# A minibinder against a T9SS sorting domain

The target is a T9SS type A sorting domain-containing protein from Nonlabens, and the sequence used here may be just one domain of it.

Target sequence: MTTASTGEATDSSIRLYPNPAHKFIKITANNPIKSVSITEMHGRMISQTQFTGISNEQRVELAQLVSGIYFVTVKSDVGEKVEKLIVH

The site consists of an exposed strand and a neighbouring stretch that runs from another strand into a loop. The starting design, a minibinder of 94 residues, meets it with a strand and a helix.

Starting design: DVLVFERRGGVEVVAVYDRKPKSRKKLKFPVEELDFSPKDKRRALRSMREIVKNKKVVGYVIKQKGNRLIFEYFVKNKDGSLDYQIHTFILSPR

This is the structural model for those sequences.
Amino acid sequence: MTTASTGEATDSSIRLYPNPAHKFIKITANNPIKSVSITEMHGRMISQTQFTGISNEQRVELAQLVSGIYFVTVKSDVGEKVEKLIVH
Amino acid sequence: DVLVFERRGGVEVVAVYDRKPKSRKKLKFPVEELDFSPKDKRRALRSMREIVKNKKVVGYVIKQKGNRLIFEYFVKNKDGSLDYQIHTFILSPR
């Protein structure tokens, strides 16, 4: 059975595309997006974007990233979701 | 047009545009003055330029706190309101 994140709800409405990605990703949700964190496979966070608005759609640039596999944690007003991201 | 504010508590404020710059060129990113490797600066600069290219950025501040390069910026929404956004690059130590 799927494990819930550490005491926080999962926001299953969060979608992240494209995946694989080249230069950017778009993130959509049914709730305002609060932050997006990008982490290397080894657990090191390499960037975080914080938003103060009420937008349910955000664009995050990836131009600083080399090709590889990353984990993206998206937090909204109601929960969070972790996605595996492939960057070309 | 570029506006520069004075240092606040040891953090330098480099440039702020009031609404929509009448710039003949890209927004100025004086990252060369920051204490990071040239490679990390180039990567961060690419991302900041893409943010400005793809969002209606009307002003920004660039800060350094340790191994963090902090890009704070204001985005003008279609309804005229301003959103404050913070993009933090966690860079390798020198």

The binder's third strand, from Y84 to I90, pairs with the target's backbone at T52, Q50, Q48 and I46. Its first helix lies against the target's R59, E61, A63 and Q64. Every structure and every effect on binding described here comes from computation, not measurement. Each variant is made from the running best and compared with it, and mutations always refer to the binder.

## The paired strand and the helix beside it

The first variant is Y84→K + I86→T. The binder's Y84 hydrogen-bonds through its backbone to the target's T52 and rests against that residue, while I86 pairs backbone to backbone with the target's Q50. The variant underperforms in silico by a wide margin, and no reliable bound arrangement emerges. Two hydrophobic side chains on the pairing strand become polar at once, which may unsettle it, but their effects cannot be separated here.

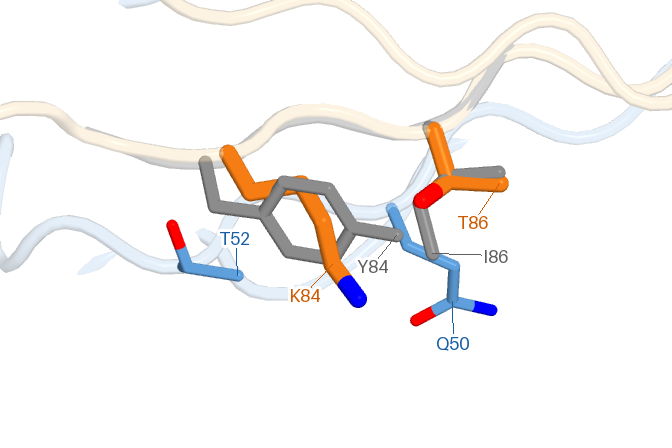
Y84→K + I86→T near the target's Q50 and T52, with old side chains in gray, new ones in orange and target residues in blue. Dashes in these pictures mark polar contacts in a single prediction; some don't hold up in repeat predictions, and the text doesn't count them.

N54→D alters a helix residue that touches the target's R59 and hydrogen-bonds to its E61. Predicted affinity is far lower, and the binder cannot be placed with confidence. Aspartate has nearly the shape of asparagine but lacks its amide donor. The likely result is a negative charge facing E61 where a hydrogen bond used to be.

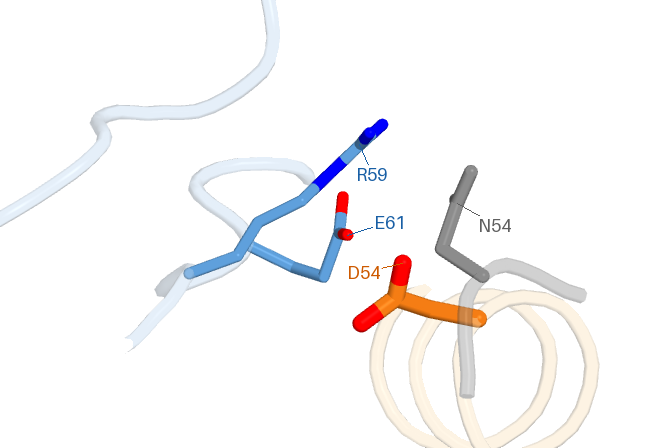
N54→D beside the target's R59 and E61.

I86→T is next tested alone, at the position whose backbone pairs with the target's Q50. It is predicted to weaken binding greatly, again leaving no dependable model of the complex. Threonine offers the same backbone groups, so the original contact does not explain the loss. Isoleucine may help support the binder's own structure in this sequence.

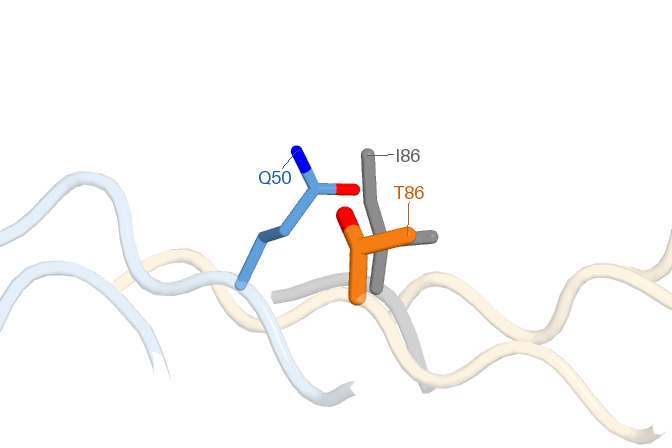
I86→T near the target's Q50, with the variant laid onto the earlier design's pose.

A44→G changes a helix residue that has no lasting contact with the target. The mutation is predicted to be strongly deleterious, and the docking becomes uncertain. Glycine has no side-chain carbon and gives the backbone extra freedom, so it may loosen the helix that presents the neighbouring contact residues.

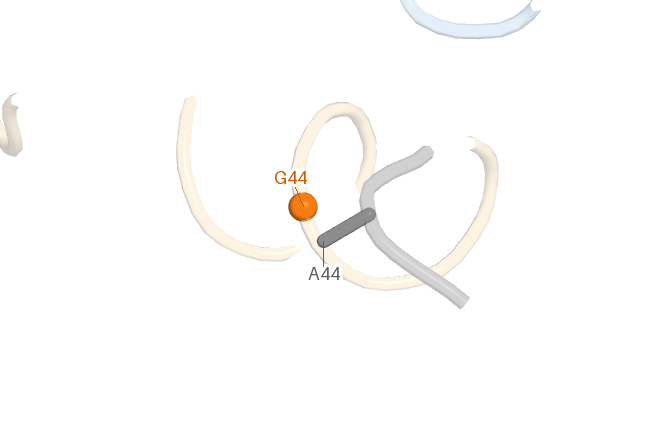
A44→G, with no target residue close enough to be drawn.

R43→H + I90→E + S92→L spans both halves of the interface. In the binder, R43 leans on the target's Q64, I90 covers its M45, I46 and S47 while pairing with the I46 backbone, and S92 only grazes its R44. This variant is expected to be a much weaker binder, with no trustworthy placement on the target. A carboxylate against the partly hydrophobic patch at M45 and I46 is a plausible cause, although either of the other mutations could contribute.

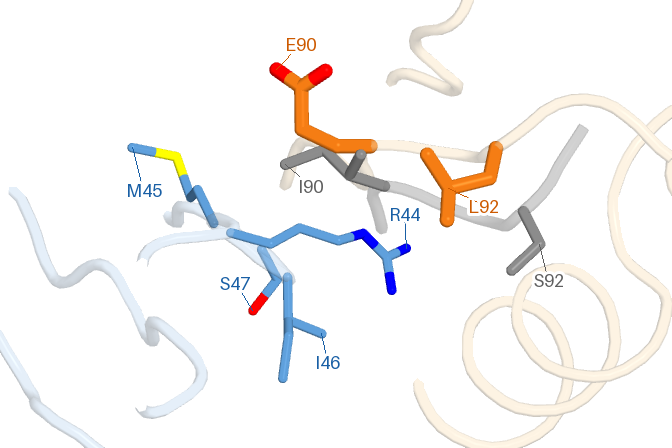
I90→E and S92→L near the target's R44, M45, I46 and S47.

A44→S returns to the helix position that makes no persistent target contact. It outperforms the starting design in silico and becomes the running best. Serine makes no such contact either, so the interface does not account for the gain. Unlike glycine it keeps a side chain, and its hydroxyl may act within the binder.

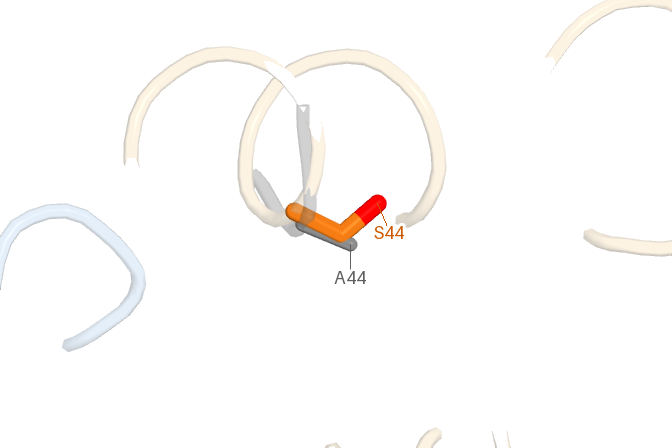
A44→S, with no target residue near enough to appear.

## Side chains along the strand and helix faces

I90→N replaces the binder residue that lies over the target's M45, I46 and S47 and pairs with the I46 backbone. Predicted affinity falls sharply, and no convincing complex is found. Asparagine is uncharged, so a charge is not needed to upset this position. The likelier problem is the loss of nonpolar surface, perhaps compounded by asparagine's poor fit to strands.

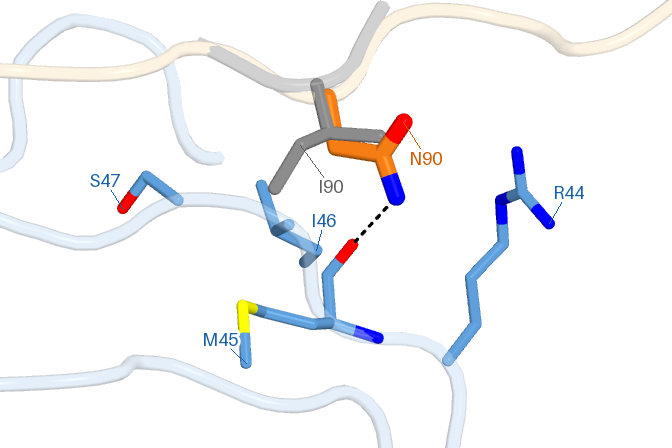
I90→N beside the target's R44, M45, I46 and S47.

In R43→K + S47→A + K55→E, the binder's R43 and S47 both start out touching the target's Q64, with S47 also hydrogen-bonded to it. K55 donates a hydrogen bond to the backbone of the target's R59. Together the mutations are predicted to weaken binding severely, and the binder's position is left unresolved. Alanine has no hydroxyl and glutamate cannot stand in for lysine as a donor, so polar links may fail at both ends of the helix face. No single mutation can be blamed.

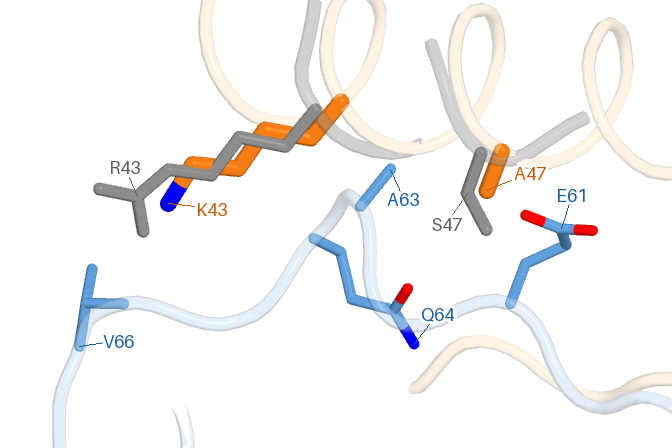
S47→A and R43→K near the target's E61, A63, Q64 and V66.

Y84→S removes the ring from the binder residue that both rests on the target's T52 and hydrogen-bonds to it. The variant is expected to be a far weaker binder. Serine keeps the backbone hydrogen bonds but loses the packing against T52. Pairing alone therefore seems insufficient here, and the ring probably helps hold this end of the strand in place, a role that lysine may also fill poorly.

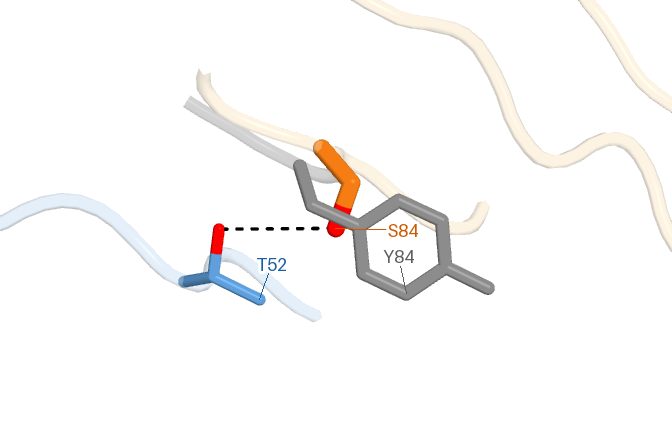
Y84→S next to the target's T52.

I51→V shortens a helix side chain that touches the target's E61. The mutation is predicted to be neutral, and the running best keeps isoleucine. Valine still reaches E61, which suggests that the extra carbon adds little.

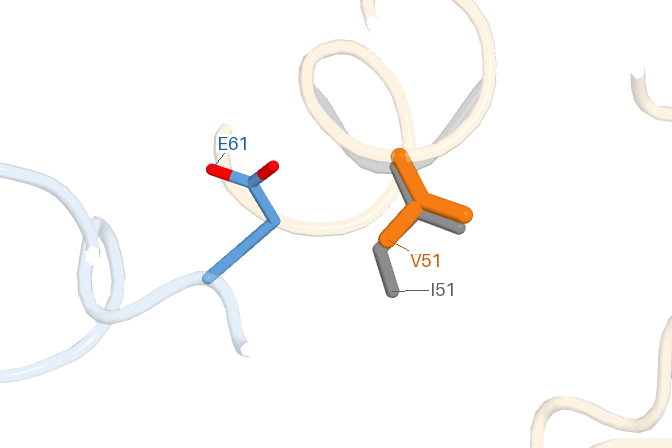
I51→V next to the target's E61.

D83→E + I90→Y alters both ends of the pairing strand. The binder's D83 only brushes the target's T52 and G53, whereas I90 sits on its M45, I46 and S47. The pair is predicted to strengthen binding, and both mutations enter the running best. The longer E83 now lies against G53 and hydrogen-bonds to its backbone, while Y90 keeps isoleucine's packing partners and its pairing with I46. Glutamate's reach and tyrosine's broad ring could each help, and the gain cannot be assigned to either.

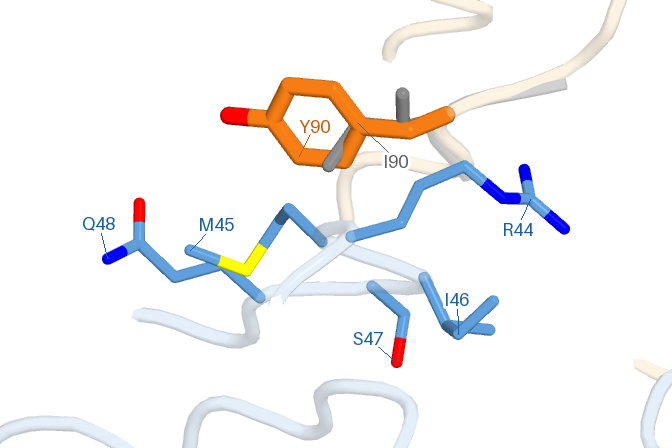
I90→Y beside the target's R44, M45, I46, S47 and Q48.

I86→T is now tried in this updated sequence, where I86 still pairs with the target's Q50. The variant underperforms the running best in silico and is not kept. This time the complex is well defined: T86 retains the pairing, and the binder's S92 gains a hydrogen bond to the target's R44. These contacts do not explain the decline, though its smaller size suggests that the cost of threonine depends on the surrounding sequence.

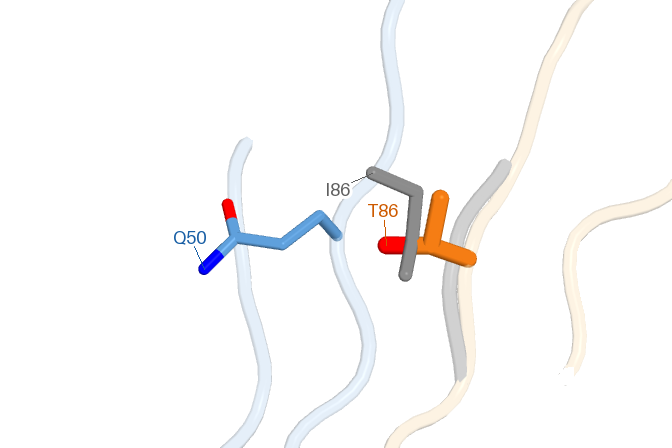
I86→T next to the target's Q50.

## The target's loops and the ends of the pairing strand

S47→N changes the binder's helix residue that touches and hydrogen-bonds to the target's Q64. Predicted affinity is higher, and the variant becomes the running best. N47 lies against the target's E61, A63 and Q64 and hydrogen-bonds to the backbone of the latter two. An amide reaches farther than a hydroxyl and has separate donor and acceptor groups, which probably suits the exposed backbone of this loop.

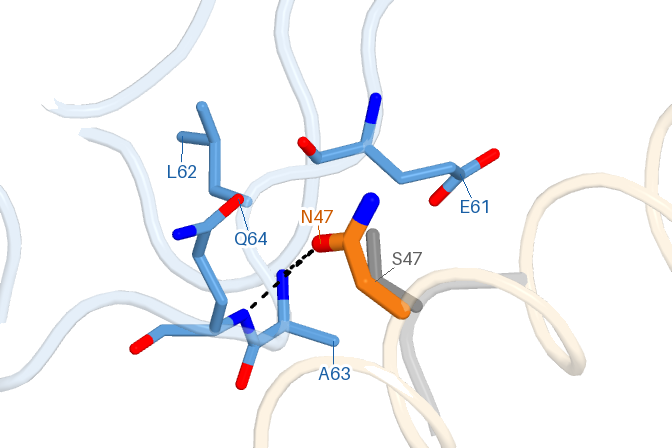
S47→N among the target's E61, L62, A63 and Q64.

I86→T + H87→T + S92→R follows. The binder's I86 pairs with the target's Q50, H87 hydrogen-bonds to its T49, and S92 has no regular partner. The combination is predicted to be beneficial, and all three mutations are carried forward. T86 and T87 preserve the earlier bonds, and R92 lies against the target's R44 despite their like charges. The binder's N47 also shifts its hydrogen bonds from the backbone of A63 and Q64 to the E61 backbone and the Q64 side chain.

Threonine's affinity for strand geometry at position 87, or the added packing at 92, might be responsible. Since I86→T alone is unfavourable in both earlier tests, it may simply be tolerated in this company.

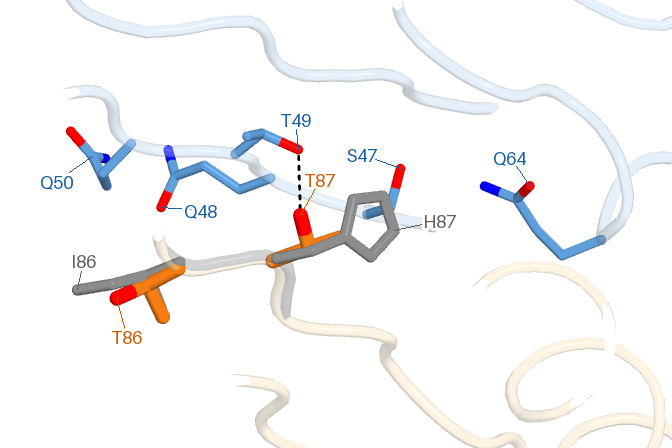
I86→T and H87→T near the target's S47, Q48, T49, Q50 and Q64.

R46→H + E83→K + R92→T changes three charged binder residues. R46 and E83 touch the target's A63 and G53, respectively, each hydrogen-bonding to its partner's backbone, and R92 rests on the target's R44. The variant is expected to be a much weaker binder. H46 contacts Q64 instead, K83 only skims the target's T52 and S55, and T92 hardly reaches R44. The combined loss of these peripheral anchors is a likely cause, but their shares are unknown.

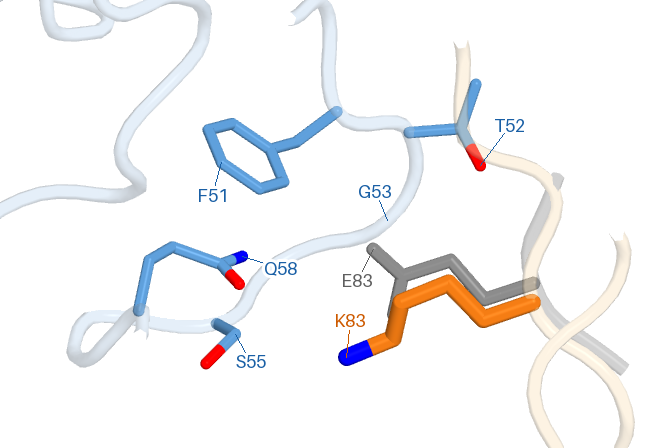
E83→K near the target's F51, T52, G53, S55 and Q58.

R46→M tests one of those positions alone, replacing the binder arginine that touches the target's A63 and bonds to its backbone. Predicted affinity is essentially unchanged, so arginine stays. Methionine loses the hydrogen bond and makes only glancing contact with A63. That bond appears dispensable, and its loss alone is unlikely to explain the previous result.

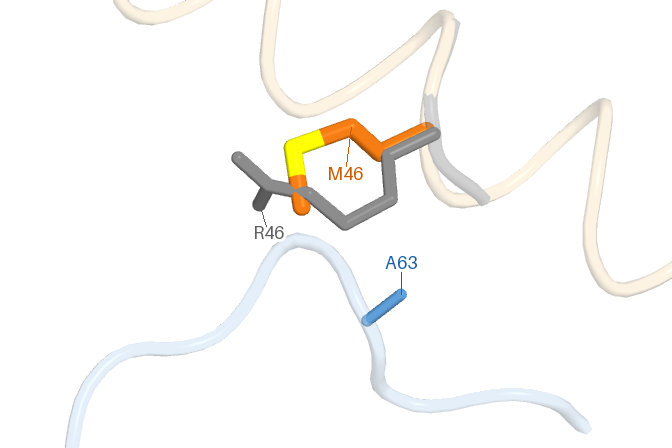
R46→M next to the target's A63.

Y90→M replaces a binder ring that covers the target's M45 and I46, at a position whose backbone bonds to the target's R44 and I46. The variant performs about as well as the running best in silico and is not adopted. M90 keeps the packing and the I46 pairing, while the bond to R44 disappears, as does the one from the binder's R46 to the target's A63. A flexible hydrophobic chain seems to serve as well as a ring.

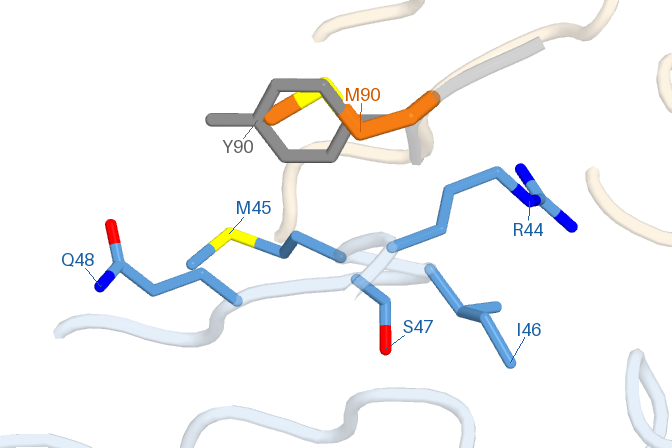
Y90→M beside the target's R44, M45, I46, S47 and Q48.

Y90→F removes just the hydroxyl from that same ring over the target's M45 and I46. The mutation is predicted to be neutral, and tyrosine remains. F90 keeps the backbone bonds and the packing, and also touches the target's S47. The hydroxyl apparently contributes little.

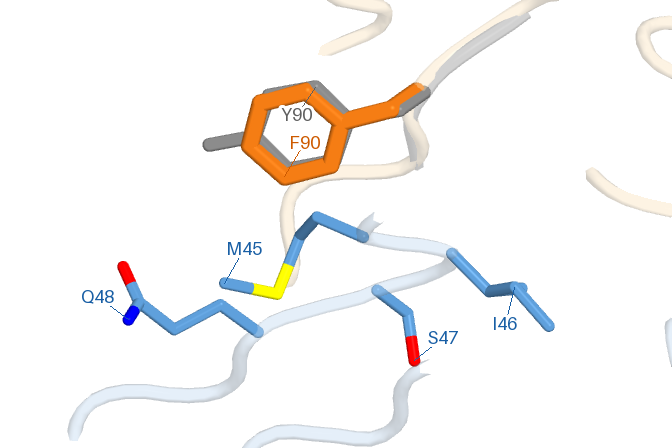
Y90→F beside the target's M45, I46, S47 and Q48.

## What the site asks of a binder

The best design overall carries A44→S + S47→N + D83→E + I86→T + H87→T + I90→Y + S92→R. It far outperforms the starting design in silico, and its interface is modelled with confidence.

Final design: DVLVFERRGGVEVVAVYDRKPKSRKKLKFPVEELDFSPKDKRRSLRNMREIVKNKKVVGYVIKQKGNRLIFEYFVKNKDGSLEYQTTTFYLRPR

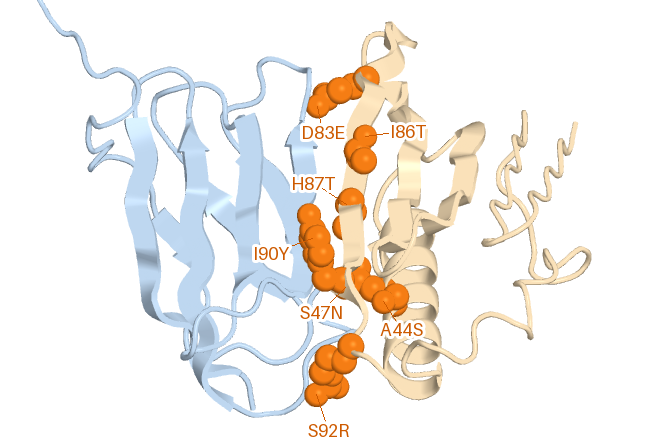
The whole final complex, with the target in pale blue, the binder in pale orange and the side chains that differ from the start as orange spheres.

The predictions favour a binder strand that pairs with the target's I46, Q48, Q50 and T52, with substantial side chains near both ends. Binder position 84 does best with tyrosine against T52. Position 90 needs hydrophobic bulk over M45 and I46, with tyrosine, phenylalanine and methionine about equal. E83, T86, T87 and R92 belong to favoured combinations, although none is shown to help alone.

On the binder's helix, the predictions favour asparagine at 47 against the loop around the target's Q64, asparagine at 54 facing its E61, and serine at 44. Position 51 accepts valine and position 46 accepts methionine. The changes to avoid, by the same predictions, are aspartate at 54, glycine at 44, serine at 84, a small polar or acidic residue at 90, and threonine at 86 without its accompanying mutations.